Scientist: How can a small protein grip a surface where exposed hydrophobic side chains and open backbone lie among charged residues? That is the problem at this site on a HEPN domain-containing protein from Alphaproteobacteria.

The target is: MFFVNQENRANYYKYLARMNYEAALAADDVIGQWPGYNISAPPPVMVLCAQCVELSLKSYLLDKCVPEIVVRKLGHKLQEAWSACMDAGASPETLDVEILKIIEDLLVSGRLRYGDKSELGRTPVFGPLQELCQACLKLCGAPEASDIIG

The starting minibinder is: GPKLPYLEREEIEYYREAARQGFDALEVLYEHKREEFRREGESEEELERFMRRSFGKRFERLLERRRQ

In silico complex, binder last:
């Protein structure tokens, strides 16, 4: 009976990860056309992509029977979550760890929420960030948007 | 294929200043990459693949604007 909650949590994370990714695409279609914001991923798009990545990795861990309390203690530590995924069998080549590190540094520092220009210097270009999200969604087996709707 | 994975703060500030002056920041970046690729002997096709992987729809919109 109580085992069902972890499966439901993992499935819910997959749906939320897909939704955050789709929201990121929609937001980028608008904000990515603004002068000065069409060369790097805009901060709100990065927030949505970071959430997609986090939910995807945590869903994968839950599917691998890592206890939810352990998964929740990871917080926003994306590289630690990815290390745990690799310990659980994920192929090291699945994710672009350079982009993962950049997003985590921005997320942990709070710069994504404040848009602080004093960041330590690196902001991903949207294409590579999108590729990271796509790899994470594939890793956890997130449904396609059409499958959610249907 | 190769891609532009990120921009440094100074690069972002440079392109945003171009935008404040009325230029399309992505167009300025594209012209800089075009010159770089030409100096290195790389083809226009290689440049376009690099730009599409890096910028996707944003690059396609730029190309459409340049045709008009």
């Amino acid at each position: 009976m109580f085992f069902v909650n972890q499966e439901n949590r993992a499935n819910y994370y997959k749906y939320l990860a897909r939704m955050n990714y789709e929201a990121a695409l929609a937001a980028d279609d608008v904000i990515g056309q603004w002068p000065g914001y069409n060369i790097s991923a805009p901060p709100p798009v990065m927030v949505l992509c970071a959430q997609c990545v986090e939910l995807s990795l945590k869903s994968y861990l839950l599917d691998k029977c890592v206890p939810e309390i352990v998964v929740r203690k990871l917080g926003h530590k994306l590289q630690e979550a990815w290390s745990a995924c690799m310990d659980a069998g994920a192929s090291p080549e699945t994710l672009d760890v350079e982009i993962l590190k950049i997003i985590e540094d921005l997320l942990v520092s709070g710069r994504l929420r404040y848009g602080d220009k004093s960041e330590l210097g690196r902001t991903p270009v949207f294409g590579p960030l999108q590729e990271l999200c796509q790899a994470c969604l594939k890793l956890c087996g997130a449904p396609e948007a059409s499958d959610i709707i249907g | 294929g190769p891609k532009l994975p990120y921009l440094e703060r100074e690069e972002i500030e440079y392109y945003r200043e171009a935008a404040r002056q009325g230029f399309d920041a992505l167009e300025v970046l594209y012209e800089h990459k075009r010159e770089e690729f030409r100096r290195e002997g790389e083809s226009e096709e290689e440049l376009e693949r690099f730009m599409r992987r890096s910028f996707g729809k944003r690059f396609e919109r730029l190309l459409e604007r340049r045709r008009q």

Colleague: The complexes are predicted, and every effect on binding is computed from them rather than measured. Mutations are always in the binder, and each round is compared with the working design, the best so far.

Scientist: Take Y15F/A19F/R61T. Helical Y15 and A19 touch target I39 and P35 respectively, while R61 pairs with target D29. What happens?

Colleague: Computed binding goes down. F15 keeps its contact and F19 also reaches target G36, but T61 trades the salt bridge for a hydrogen bond to target Q33. That lost pairing may outweigh the extra packing.

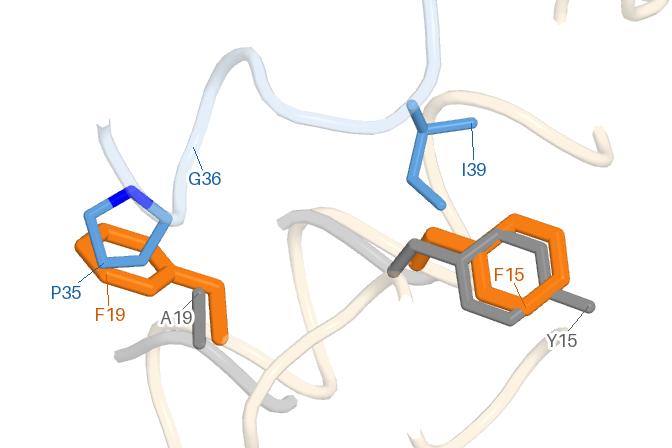
A19F and Y15F near target P35, G36 and I39, with old side chains gray, new ones orange and target residues blue. These views use one predicted model apiece and draw its polar contacts as dashes; a bond that most other predictions lack is treated as absent in the text.

Scientist: And K3E/L4R/E13L/L29M? In the opening loop, K3 pairs with target D96 and E131 and L4 touches target V125. L29 meets target I39; E13 has no steady partner.

Colleague: The set is predicted to be neutral and isn't kept. Positions 3 and 4 let go, but M29 holds its contact and binder P5 settles against target E98, I99 and P128, perhaps compensating.

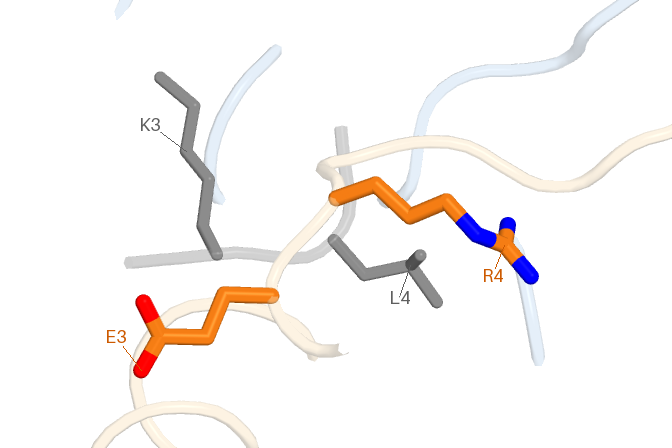
K3E and L4R, with the old binder laid onto the new pose and no target residue close enough to draw.

Scientist: What about D24S/S54G/R61Y? Loop residue D24 hydrogen-bonds to target N38, S54 bonds backbone to backbone with target G127, and R61 pairs with target D29.

Colleague: That is predicted to impair binding severely. G54 keeps the backbone bond, but S24 and Y61 find no steady partners, and binder K3 loses its salt bridges. The scattered polar losses probably add up.

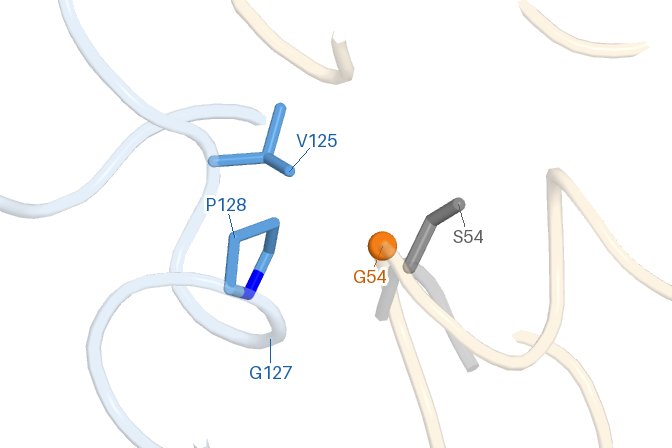
S54G near target V125, G127 and P128.

Scientist: Now P5K/R58S. P5 makes a backbone bond with target V125. R58, in the last helix, pairs with target D28 and bonds to the backbone of target N38 and S40.

Colleague: This comes out ahead in the prediction and becomes the working design. K5 keeps the backbone bond, lies against target I99 and forms salt bridges with target D96 and E98, while S58 only grazes the surface. Lysine plausibly suits that acidic patch, though neither mutation is tried alone.

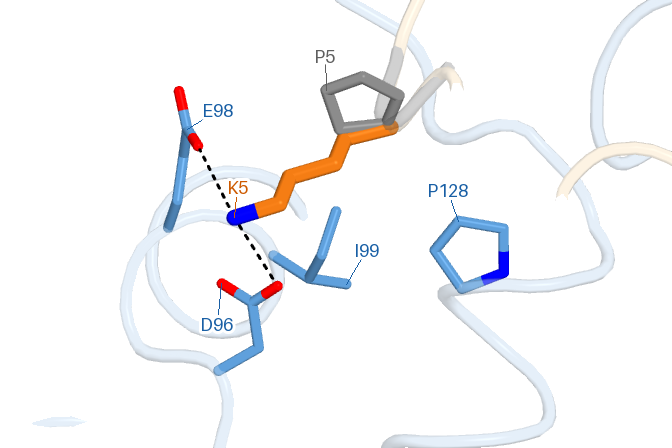
P5K near target D96, E98, I99 and P128.

Scientist: How about K3V/K5R/A19L? K3 touches target P128 and E131, K5 pairs with the acidic patch, and A19 meets target P35.

Colleague: Computed binding is essentially unchanged, so the working design stays. V3 retains only the proline contact, R5 keeps both salt bridges, and L19 still meets target P35. The charge at 3 looks dispensable.

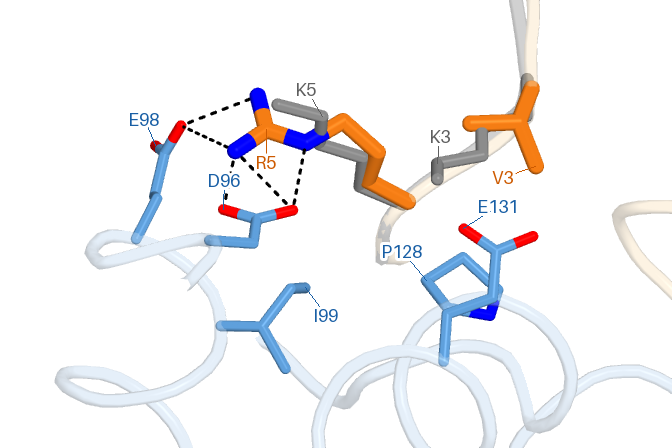
K5R and K3V near target D96, E98, I99, P128 and E131.

Scientist: Then K5A/Y6Q/L7T? Beyond K5 and its salt bridges, strand residue Y6 rests on target E98, I102 and R122. L7 touches target I39 and pairs its backbone with target T123.

Colleague: The variant is expected to be a far weaker binder. No reliable pose emerges, so new contacts can't be described. Removing a charge and adjacent hydrophobic side chains together may leave the strand unanchored.

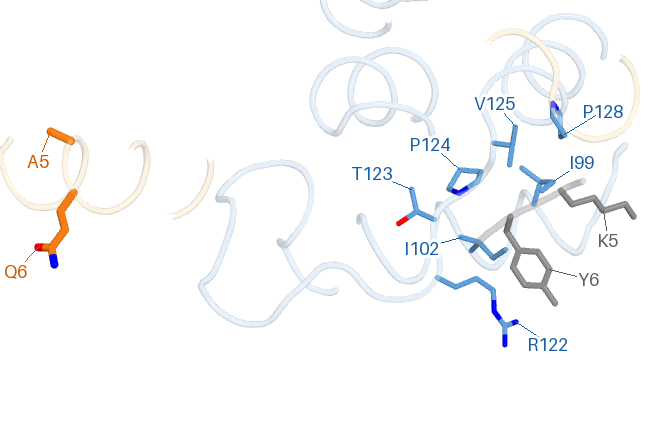
K5A and Y6Q laid onto the earlier design's pose, near target I99, I102, R122, T123, V125 and P128.

Scientist: Consider R9Q/E13D/R65K. At the start of the first helix, R9 touches target G121 and bonds to the backbone of target L120. E13 has no partner, and R65 brushes target N38.

Colleague: These are predicted to be beneficial and are carried forward. Q9 hydrogen-bonds to target R111 and the backbone of target G121, while D13 and K65 make no steady contact. A neutral amide likely fits beside arginine better than another positive charge does.

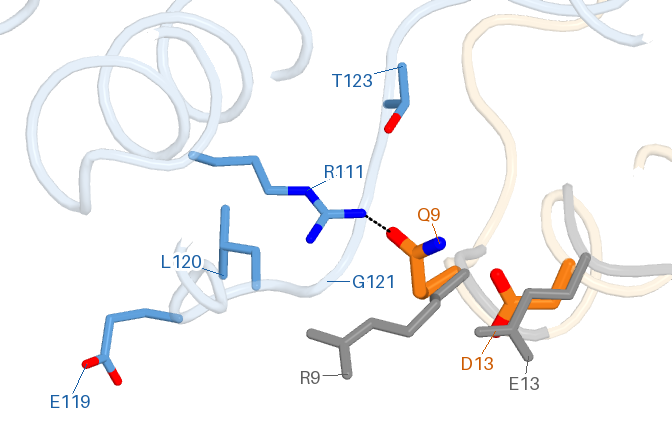
R9Q and E13D near target R111, E119, L120, G121 and T123.

Scientist: What does Q9R/R16A/L26E do? Q9 holds target R111, R16 lies on target G36 and Y37, and L26, in the second helix, covers target N38 and I39.

Colleague: Computed binding drops sharply. R9 turns to target S118, A16 leaves the target loop, and E26 keeps only target I39. Lost contacts and a charge against isoleucine could both contribute.

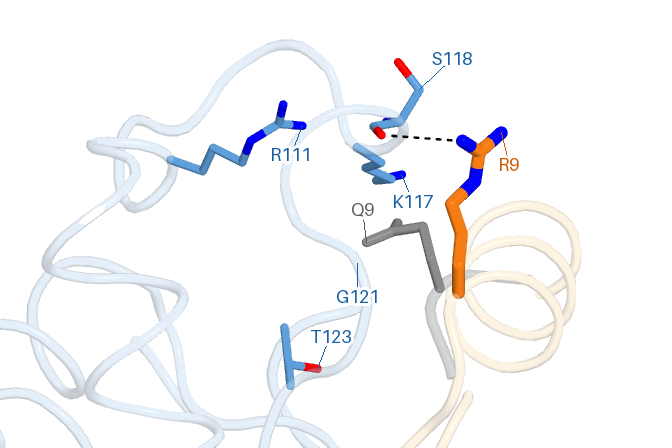
Q9R near target R111, K117, S118, G121 and T123.

Scientist: And A25S/L26H/R53M? A25 and L26 both touch target I39, and R53, in the third helix, pairs with target E131.

Colleague: It falls far behind in the prediction. S25 and H26 still reach the isoleucine, but polar groups probably suit it poorly. M53 cannot form the salt bridge, and binder D24 loses its bond to target N38.

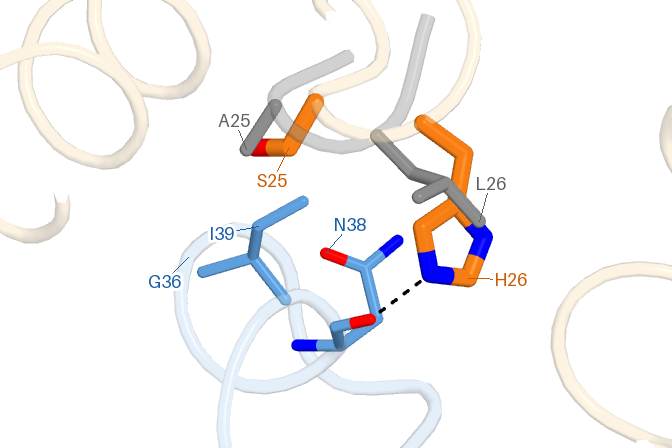
L26H and A25S near target G36, N38 and I39.

Scientist: Take K3V/E8T/E35Q/E48F. K3 touches target P128 and pairs with target E131, and strand residue E8 pairs with target R122. Helical E35 and E48 have no steady target contact.

Colleague: The combination is predicted to improve binding and becomes the working design. V3 stays on the proline, T8 skims target G121, and Q35 and F48 remain off the interface. Both salt bridges vanish, so the contacts don't explain the gain.

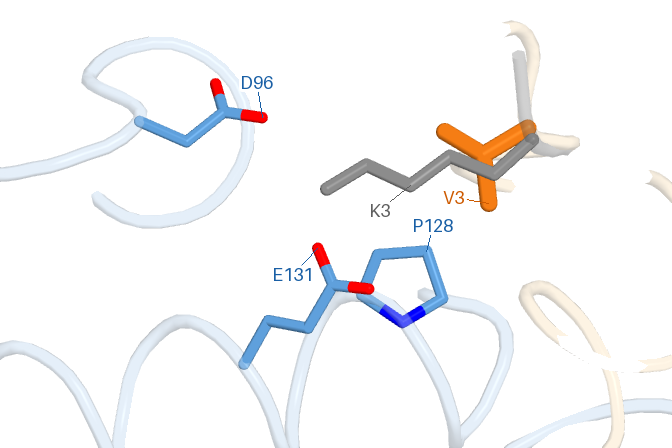
K3V near target D96, P128 and E131.

Scientist: What about V3I/A25R? V3 sits on target P128, and A25 lies just beside target G36, N38 and I39.

Colleague: That is predicted to be strongly deleterious. I3 keeps its contact, while R25 presses on target G36 and I39 and binder R16 loses its hold on that loop. The bulky newcomer may displace it.

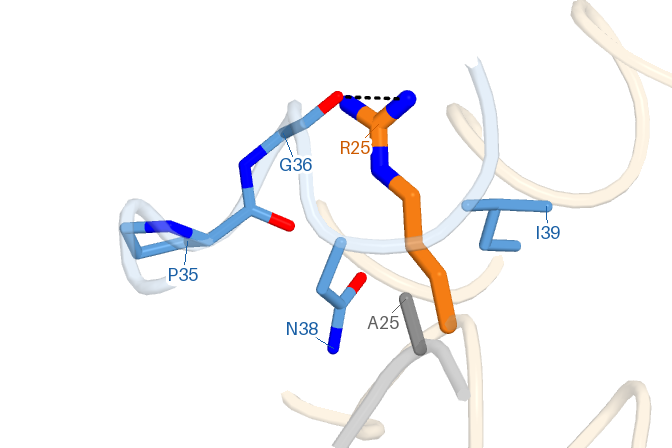
A25R near target P35, G36, N38 and I39.

Scientist: And Y6R/R16T? Y6 lies on target I102 and R122; R16 touches target Y37 and bonds to the backbone of target G36.

Colleague: Computed binding goes down steeply. The pose shifts, R6 has no steady partner, T16 bonds to target S40, and binder K5 loses its salt bridges. An aromatic ring can lie along arginine, whereas another arginine may be repelled, though either mutation could drive the shift.

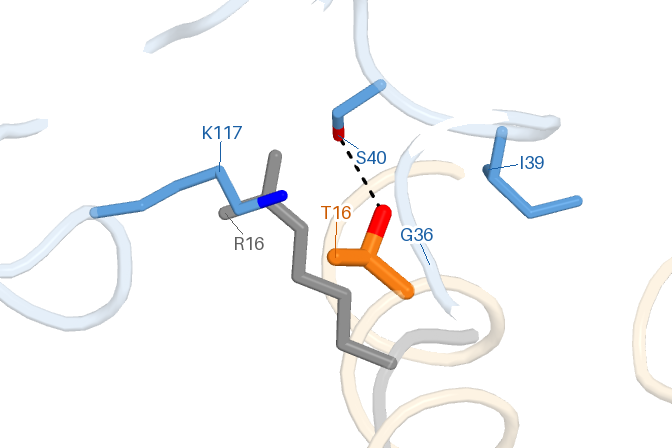
R16T, with the old binder laid onto the new pose, near target G36, I39, S40 and K117.

Scientist: How does K5R/R53E fare? K5 pairs with target D96 and E98, and R53 with target E131.

Colleague: It is expected to be a weaker binder. R5 preserves its salt bridges, but E53 loses the pairing and brings acid near acid. Since K5R also appeared in a neutral round, R53E is the likelier cause.

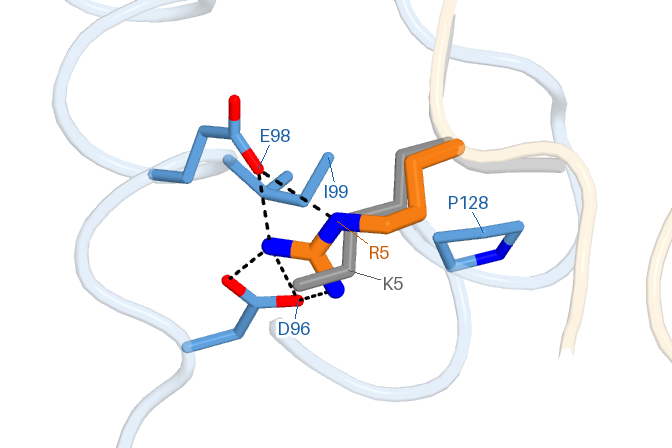
K5R near target D96, E98, I99 and P128.

Scientist: Now T8S/A25V/S54G. T8 skims target G121, A25 borders target N38 and I39, and S54 bonds to target G127.

Colleague: This comes out behind in the prediction. S8 and G54 keep the old contacts. V25 meets target I39, but binder D24 and L26 lose target N38, suggesting little room at 25. Glycine may also loosen the helix.

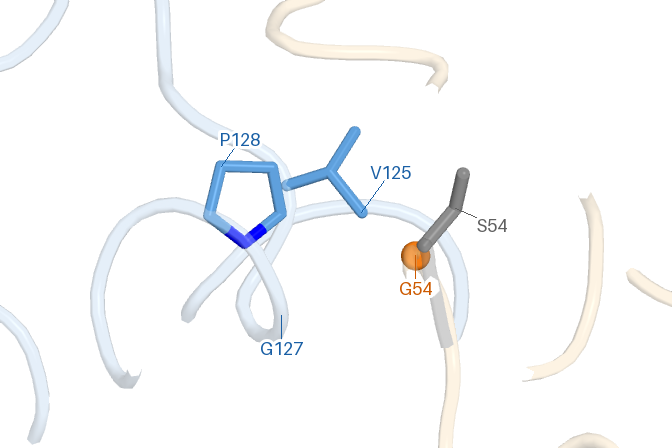
S54G near target V125, G127 and P128.

Scientist: What of K5M/L29R/S54T/R61E? K5 holds the acidic patch, L29 touches target I39, S54 bonds to target G127, and R61 rests on target Q33.

Colleague: Predicted binding goes down a long way. T54 adds contact with target V125 and E61 bonds to target Q33, but M5 forms no salt bridges. R29 puts charge against the isoleucine, which binder L26 no longer touches. Those losses probably dominate.

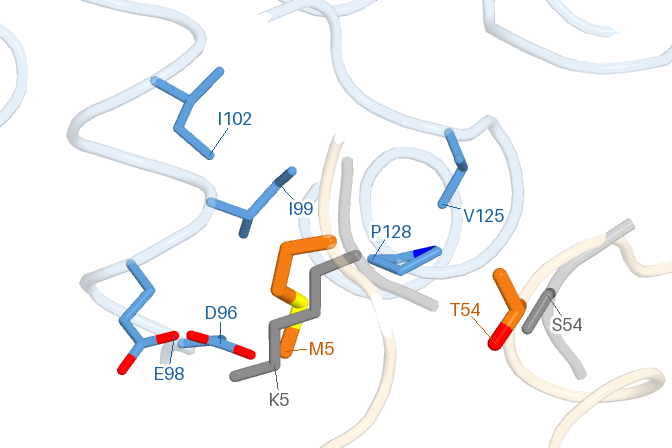
K5M and S54T near target D96, E98, I99, I102, V125 and P128.

Scientist: And Q9R/S54A? Q9 bonds to target R111 and G121, and S54 to target G127.

Colleague: The pair is predicted to impair binding. Both backbone bonds survive, but R9 gives up target R111 and approaches positively charged target K117. Repulsion would fit the earlier rounds at position 9, although S54A may contribute.

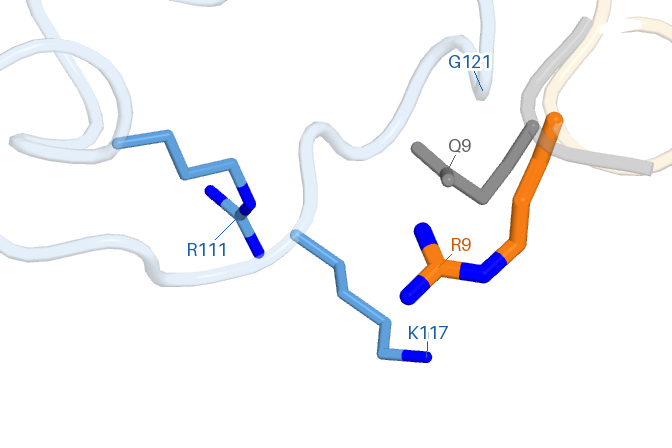
Q9R near target R111, K117 and G121.

Scientist: Which design is best overall?

Colleague: The one combining P5K/R58S, R9Q/E13D/R65K and K3V/E8T/E35Q/E48F. It has a confidently modelled interface and is expected to be a much stronger binder than the start.

Its sequence is: GPVLKYLTQEEIDYYREAARQGFDALEVLYEHKRQEFRREGESEEELFRFMRRSFGKSFERLLEKRRQ

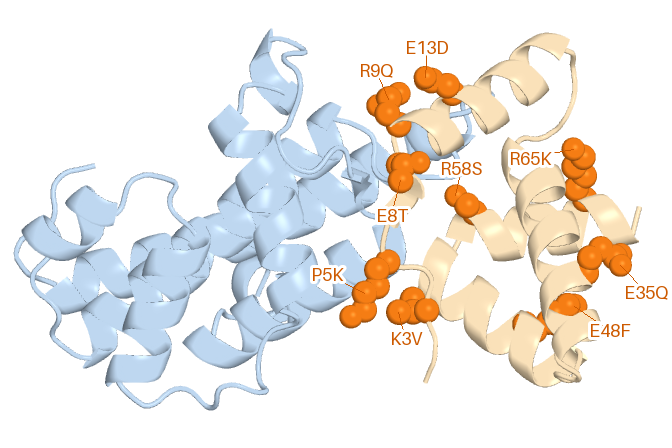
The final complex, with the target pale blue, the binder pale orange and side chains that differ from the start as orange spheres.

Scientist: So what does this target want?

Colleague: The predictions favor backbone pairing from binder positions 5, 7 and 9 to target V125, T123 and G121. Along that stretch they favor a positive side chain at 5 for target D96 and E98, an aromatic at 6 against target I102 and R122, and a neutral amide at 9 for target R111.

They also favor surrounding target I39 with the hydrophobic surfaces of binder L7, Y15, L26, L29 and F55. Binder R16 and D24 hold the same target loop, while binder R53 and K57 pair with target E131 and D29.

They disfavor bulk at binder position 25, polar replacements around target I39, positive charge at 6 or 9, and removing arginine at 16 or 53. Replacing binder S54 never comes out ahead either, despite its backbone bond surviving. Because mutations always come in groups, each of these preferences remains an inference.